A glutamine on one of the target's helices sits in the middle of the site, flanked by a valine and acidic residues, with a strand running nearby. The target is the sulfur carrier subunit of a bacterial molybdopterin synthase, and the binder is a nanobody.

Target sequence: MRSRNMMVITAKFFATFREVVGTNNLEMHVDRRAVVSNIIDVLEQQYPAFEGRLRKLALVAVNETYVQRQQKLQPKDVVAFFPPVSGG

Starting nanobody: QVQLQESGGGLVQPGGSLRLSCAASGRSISNYNASWFRQAPGKEREFVAVAFSDGGLTFYADSVQGRFTVSRDDAKNTVYLQMNSLKPEDTAVYYCAIARRRSGDKIESYWGQGTQVTVSA

Residues are numbered sequentially along each chain, not by an antibody scheme. Nothing here is measured: the structures are predictions, and every effect on binding is a computed judgment of the modelled interface.

That glutamine is target Q45. At the start, binder S35 hydrogen-bonds to it and framework F37 leans against it. CDR2 covers target V42, N38 and the region around D31, while CDR3 reaches target R55 and K56.

The first variant is A99R+G104S+I107Y, all in CDR3. Binder A99 only grazes target Q45, and G104 and I107 have no lasting contact. The variant is favored by the calculation and becomes the running best. Y107 hydrogen-bonds to target R55, while R99 brushes E44 and Q45 and S104 brushes R55. Longer polar side chains plausibly reach this charged surface better, though no single swap can take the credit.

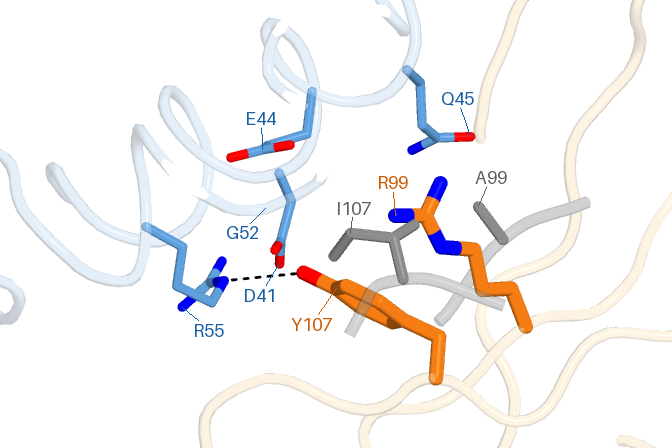
I107Y and A99R near target E44, Q45 and R55, with old side chains gray, new ones orange and target residues blue. Only one of the repeated predictions is pictured each time, with dashes for its possible hydrogen bonds; the description keeps to bonds found in a majority of the models.

Next comes F52L+T58E+R101T. In CDR2, F52 rests on target N38, D41 and V42, and T58 skims M6 and D31; in CDR3, R101 lies against target R55, like charge beside like. The prediction comes out about level, so the running best stays. The pose shifts, with L52 keeping the same partners, E58 finding none and T101 hydrogen-bonding to R55 through backbone. Gains and losses may cancel.

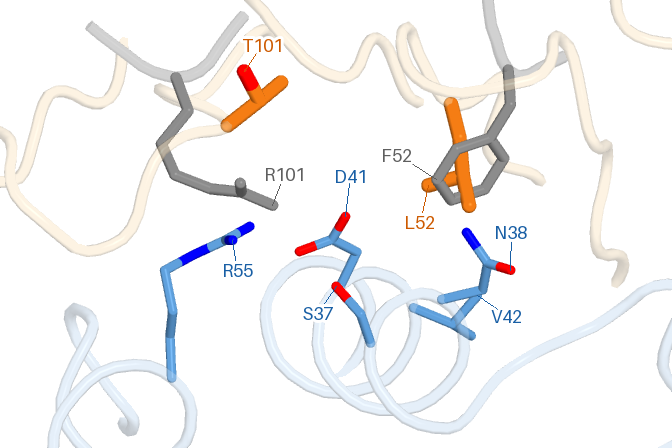
F52L and R101T with target N38, D41, V42 and R55.

R102L replaces a CDR3 arginine that has no steady partner on the target. It comes out behind in the prediction and is dropped. The leucine finds no partner either, so the contacts do not explain the result.

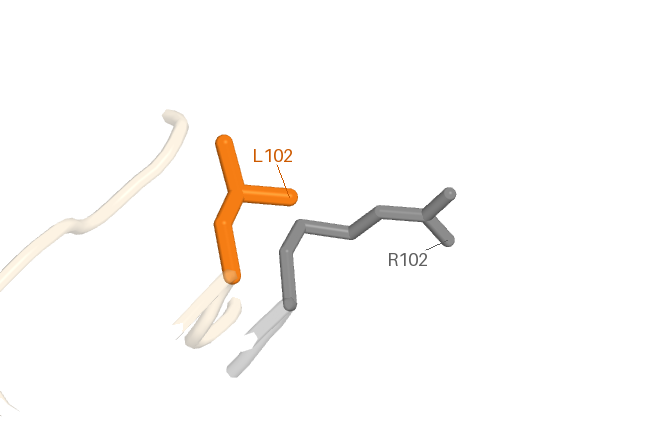
R102L, with no target residue close enough to draw.

F59Y adds a hydroxyl to a CDR2 ring that touches target V30, A34, N38, I39 and V42. This variant is superior by the score and becomes the running best. Y59 now lies against target M28 and V42, and the pose shifts: binder N33 and V50 meet Q45, F37 moves to P48, and S35 loses its hydrogen bond. The hydroxyl shows no bond of its own, so the benefit may come from reseating the binder.

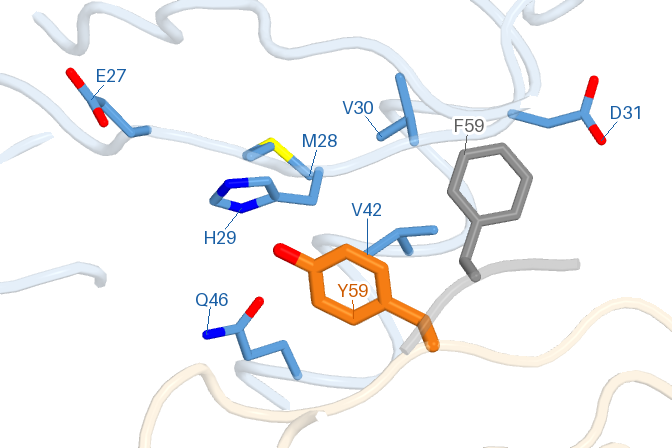
F59Y among target M28, H29, V30 and V42.

Y59F+Y107L changes both tyrosines. Binder Y59 touches target M28 and V42, and Y107, in the current pose, lies along E44, E51 and G52. The calculation disfavors the pair, and both tyrosines stay. F59 returns toward target A34 and N38 as the pose shifts, and L107 loses hold of the target. Either change could account for the setback.

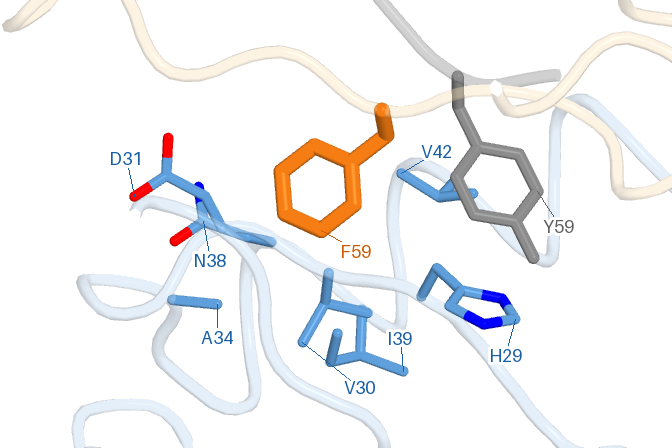
Y59F with target V30, A34, N38 and V42.

Y59Q puts a flexible amide in place of the ring resting on target M28 and V42. It falls far behind in the prediction. Q59 keeps V42 and hydrogen-bonds to the backbone of target H29, but M28 is lost, and binder F47, S104 and Y107 also give up contacts. A hydrogen bond seems a poor trade for a ring on this nonpolar patch.

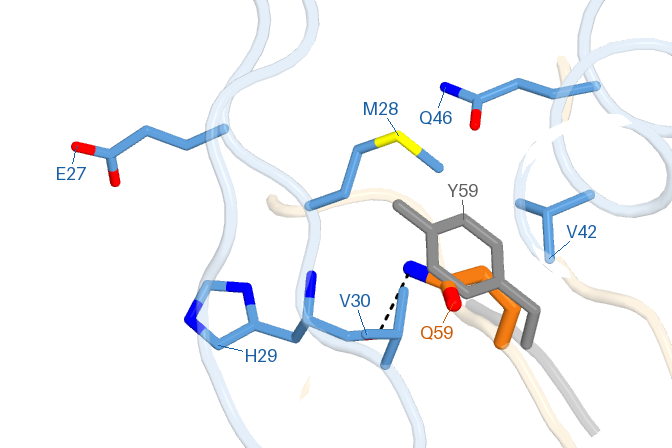
Y59Q beside target M28, H29 and V42.

R99V+Y107I installs branched hydrophobic residues in CDR3. In the running best, R99 hydrogen-bonds to the backbone of target E44 and rests on P48, while Y107 covers E44, E51 and G52. The pair is strongly disfavored by the calculation. No reliable pose emerges, so new contacts cannot be read; probably these shorter side chains lack the reach and polarity for this acidic region.

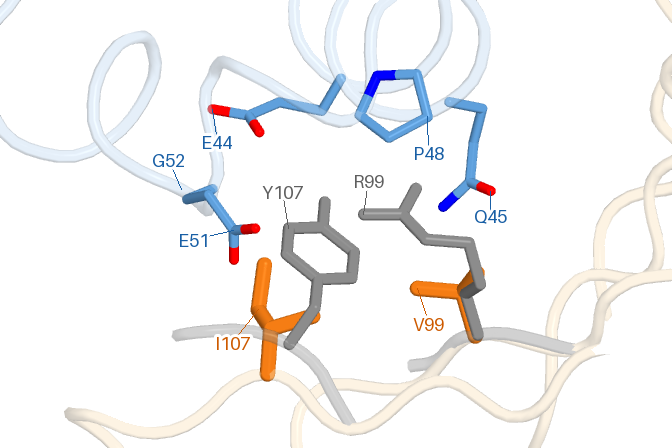
R99V and Y107I, overlaid on the earlier pose, with target E44, P48, E51 and G52.

With Y59E, a carboxylate replaces the ring against target M28 and V42. The result is far inferior by the score, and the binder cannot be placed with confidence. Burying a charge against methionine and valine is likely costly, and nearby target D31 may repel it.

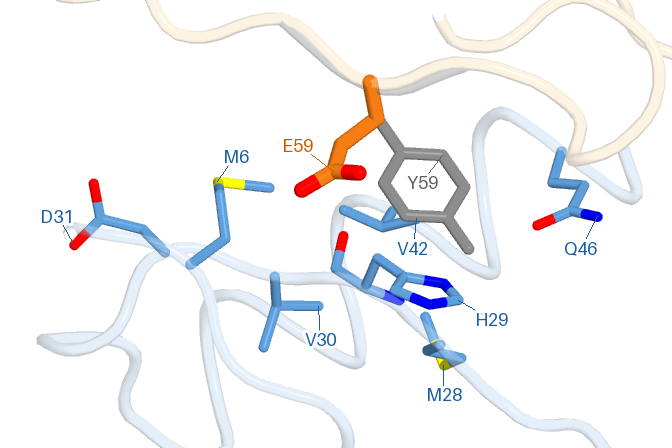
Y59E, overlaid on the earlier pose, near target M28, V30, D31 and V42.

F52M exchanges the CDR2 ring now touching target D41, V42 and Q45 for a flexible chain. It comes out behind in the prediction, and F52 stays. M52 keeps D41 and Q45 but lets go of V42, suggesting that covering the valine is part of this position's job.

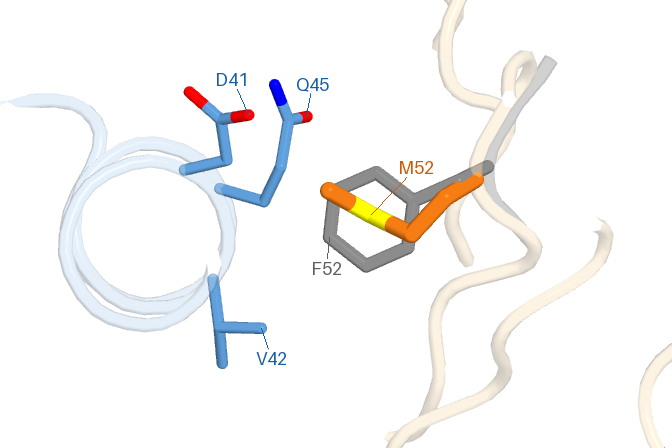
F52M with target D41, V42 and Q45.

R99A restores the starting residue, removing the side chain that reaches target P48 and the E44 backbone. The calculation disfavors it heavily and yields no trustworthy pose. As a lone swap, it shows that the current design depends on the arginine, presumably as an anchor on the helix, even though the starting design docked without it.

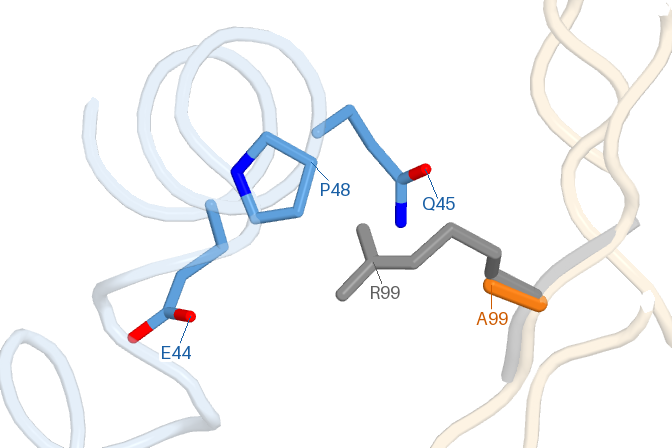
R99A, overlaid on the earlier pose, with target E44, Q45 and P48.

R99Q+S104Q+D105N brings amides into CDR3. Binder R99 holds target E44 and P48, S104 touches K56, and D105 forms a salt bridge with that lysine. This variant lands far behind in the prediction, without a dependable pose. The loss of R99 could be enough, so the cost of the other swaps is unknown.

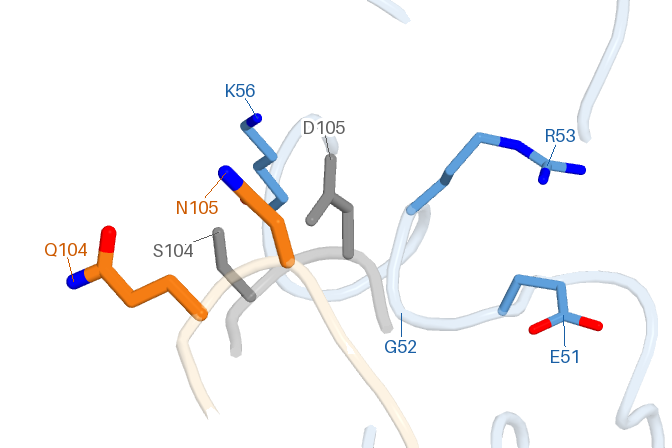
S104Q and D105N, overlaid on the earlier pose, near target E51, R53 and K56.

R99H offers a polar ring in place of the arginine at target E44 and P48. By the score it is much inferior, and the complex is left uncertain. Histidine can donate hydrogen bonds, but it is shorter and mostly uncharged, which suggests that reach, charge or both matter here.

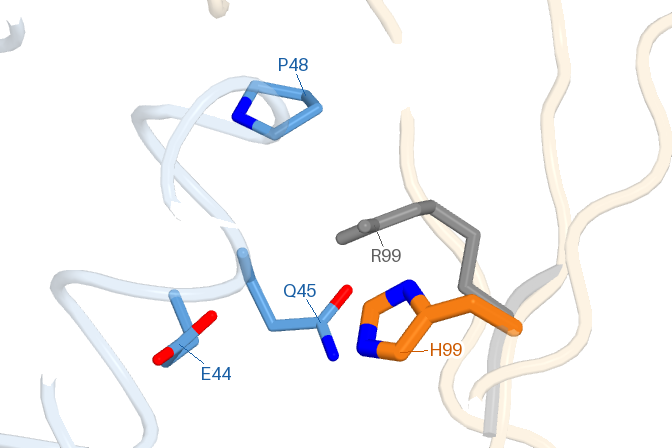
R99H, overlaid on the earlier pose, beside target E44, Q45 and P48.

F52L+R101T revisits earlier swaps, now with Y59 present and T58 unchanged. Binder F52 touches target D41, V42 and Q45, and R101 still crowds R55. The pair comes out ahead in the prediction and becomes the running best. L52 keeps D41 and V42 and adds N38, while T101 makes a backbone hydrogen bond with R55. Binder S35 regains its bond to Q45, though contact with target K56 disappears. Relief of charge repulsion and a snugger leucine are both plausible causes. The earlier tie could reflect either T58E or the phenylalanine then at 59.

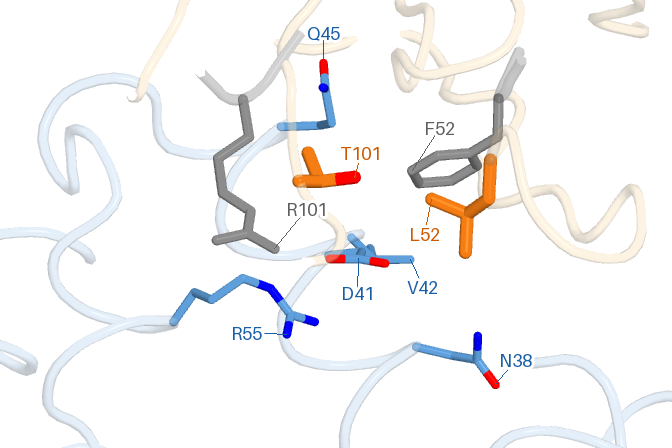
F52L and R101T with target N38, D41, V42, Q45 and R55.

Y59F+R99I is made on this new background, where Y59 spans target M28, H29, V30 and V42, and R99 hydrogen-bonds to Q45 and touches P48. The calculation disfavors it by a wide margin. F59 retains only V30 and V42, and I99 meets Q45, with a backbone hydrogen bond, but misses P48. Binder D62 also loses a salt bridge to target R2. Both swaps shrink their footprint, so both may contribute.

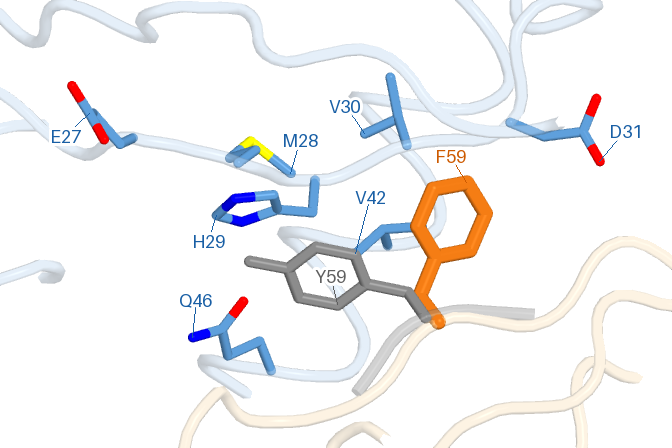
Y59F near target M28, H29, V30 and V42.

Y59W enlarges the ring lying across target M28, H29, V30 and V42. It proves far inferior by the score. W59 keeps the nonpolar partners and hydrogen-bonds to the H29 backbone, yet framework D62 and Q65 both lose target R2. The bulkier ring may displace the neighboring framework.

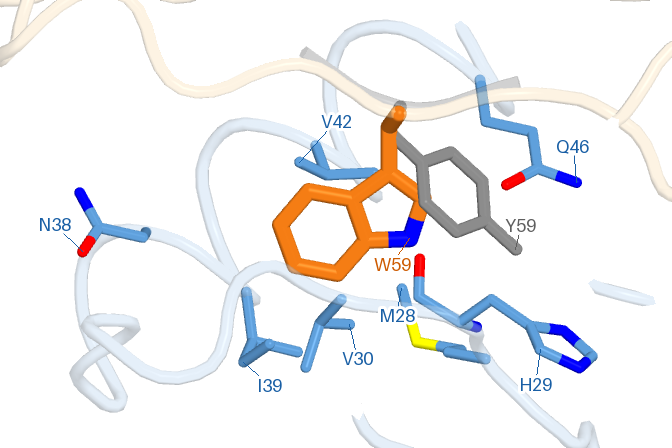
Y59W among target M28, H29, V30 and V42.

In A34P+L57S, the binder's CDR1 alanine only grazes target Q45, while its CDR2 leucine rests on D31 and N38. The prediction puts this variant far behind and gives no credible pose. Proline may distort the strand leading into S35, and serine gives up the leucine's bulk; the two effects cannot be separated.

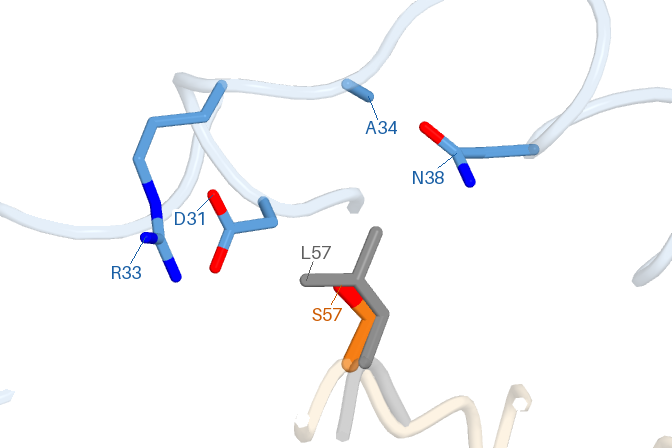
L57S, overlaid near target D31, R33, A34 and N38.

The best design overall is therefore the one completed by F52L+R101T, which also carries A99R+G104S+I107Y and F59Y. It comes out far ahead of the start in the prediction, with a confidently modelled interface.

Final nanobody: QVQLQESGGGLVQPGGSLRLSCAASGRSISNYNASWFRQAPGKEREFVAVALSDGGLTYYADSVQGRFTVSRDDAKNTVYLQMNSLKPEDTAVYYCAIRRTRSSDKYESYWGQGTQVTVSA

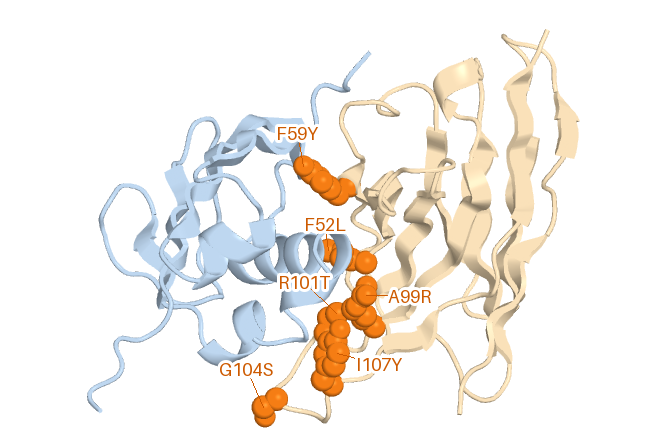
The final complex, with the target pale blue, the binder pale orange and side chains that differ from the start as orange spheres.

The predictions favor a binder that surrounds target Q45, using N33, S35, F47, V50 and R99, with framework F37 and W111 against target P48. Position 99 does best with a long, positive hydrogen-bond donor, and every replacement of its arginine falls far behind. Position 59 favors tyrosine across target M28, V30 and V42, over phenylalanine, tryptophan, glutamine or glutamate.

With less certainty, because these swaps came in groups, the predictions favor leucine at 52 covering target V42, a small neutral residue at 101 beside R55, and tyrosine at 107 against E51 and G52. They also support leaving binder A34 and L57 alone and preserving the framework's contact with target R2. The things to avoid are charge or excess bulk at 59, methionine at 52, a shorter side chain at 99 and, probably, a positive charge facing target R55.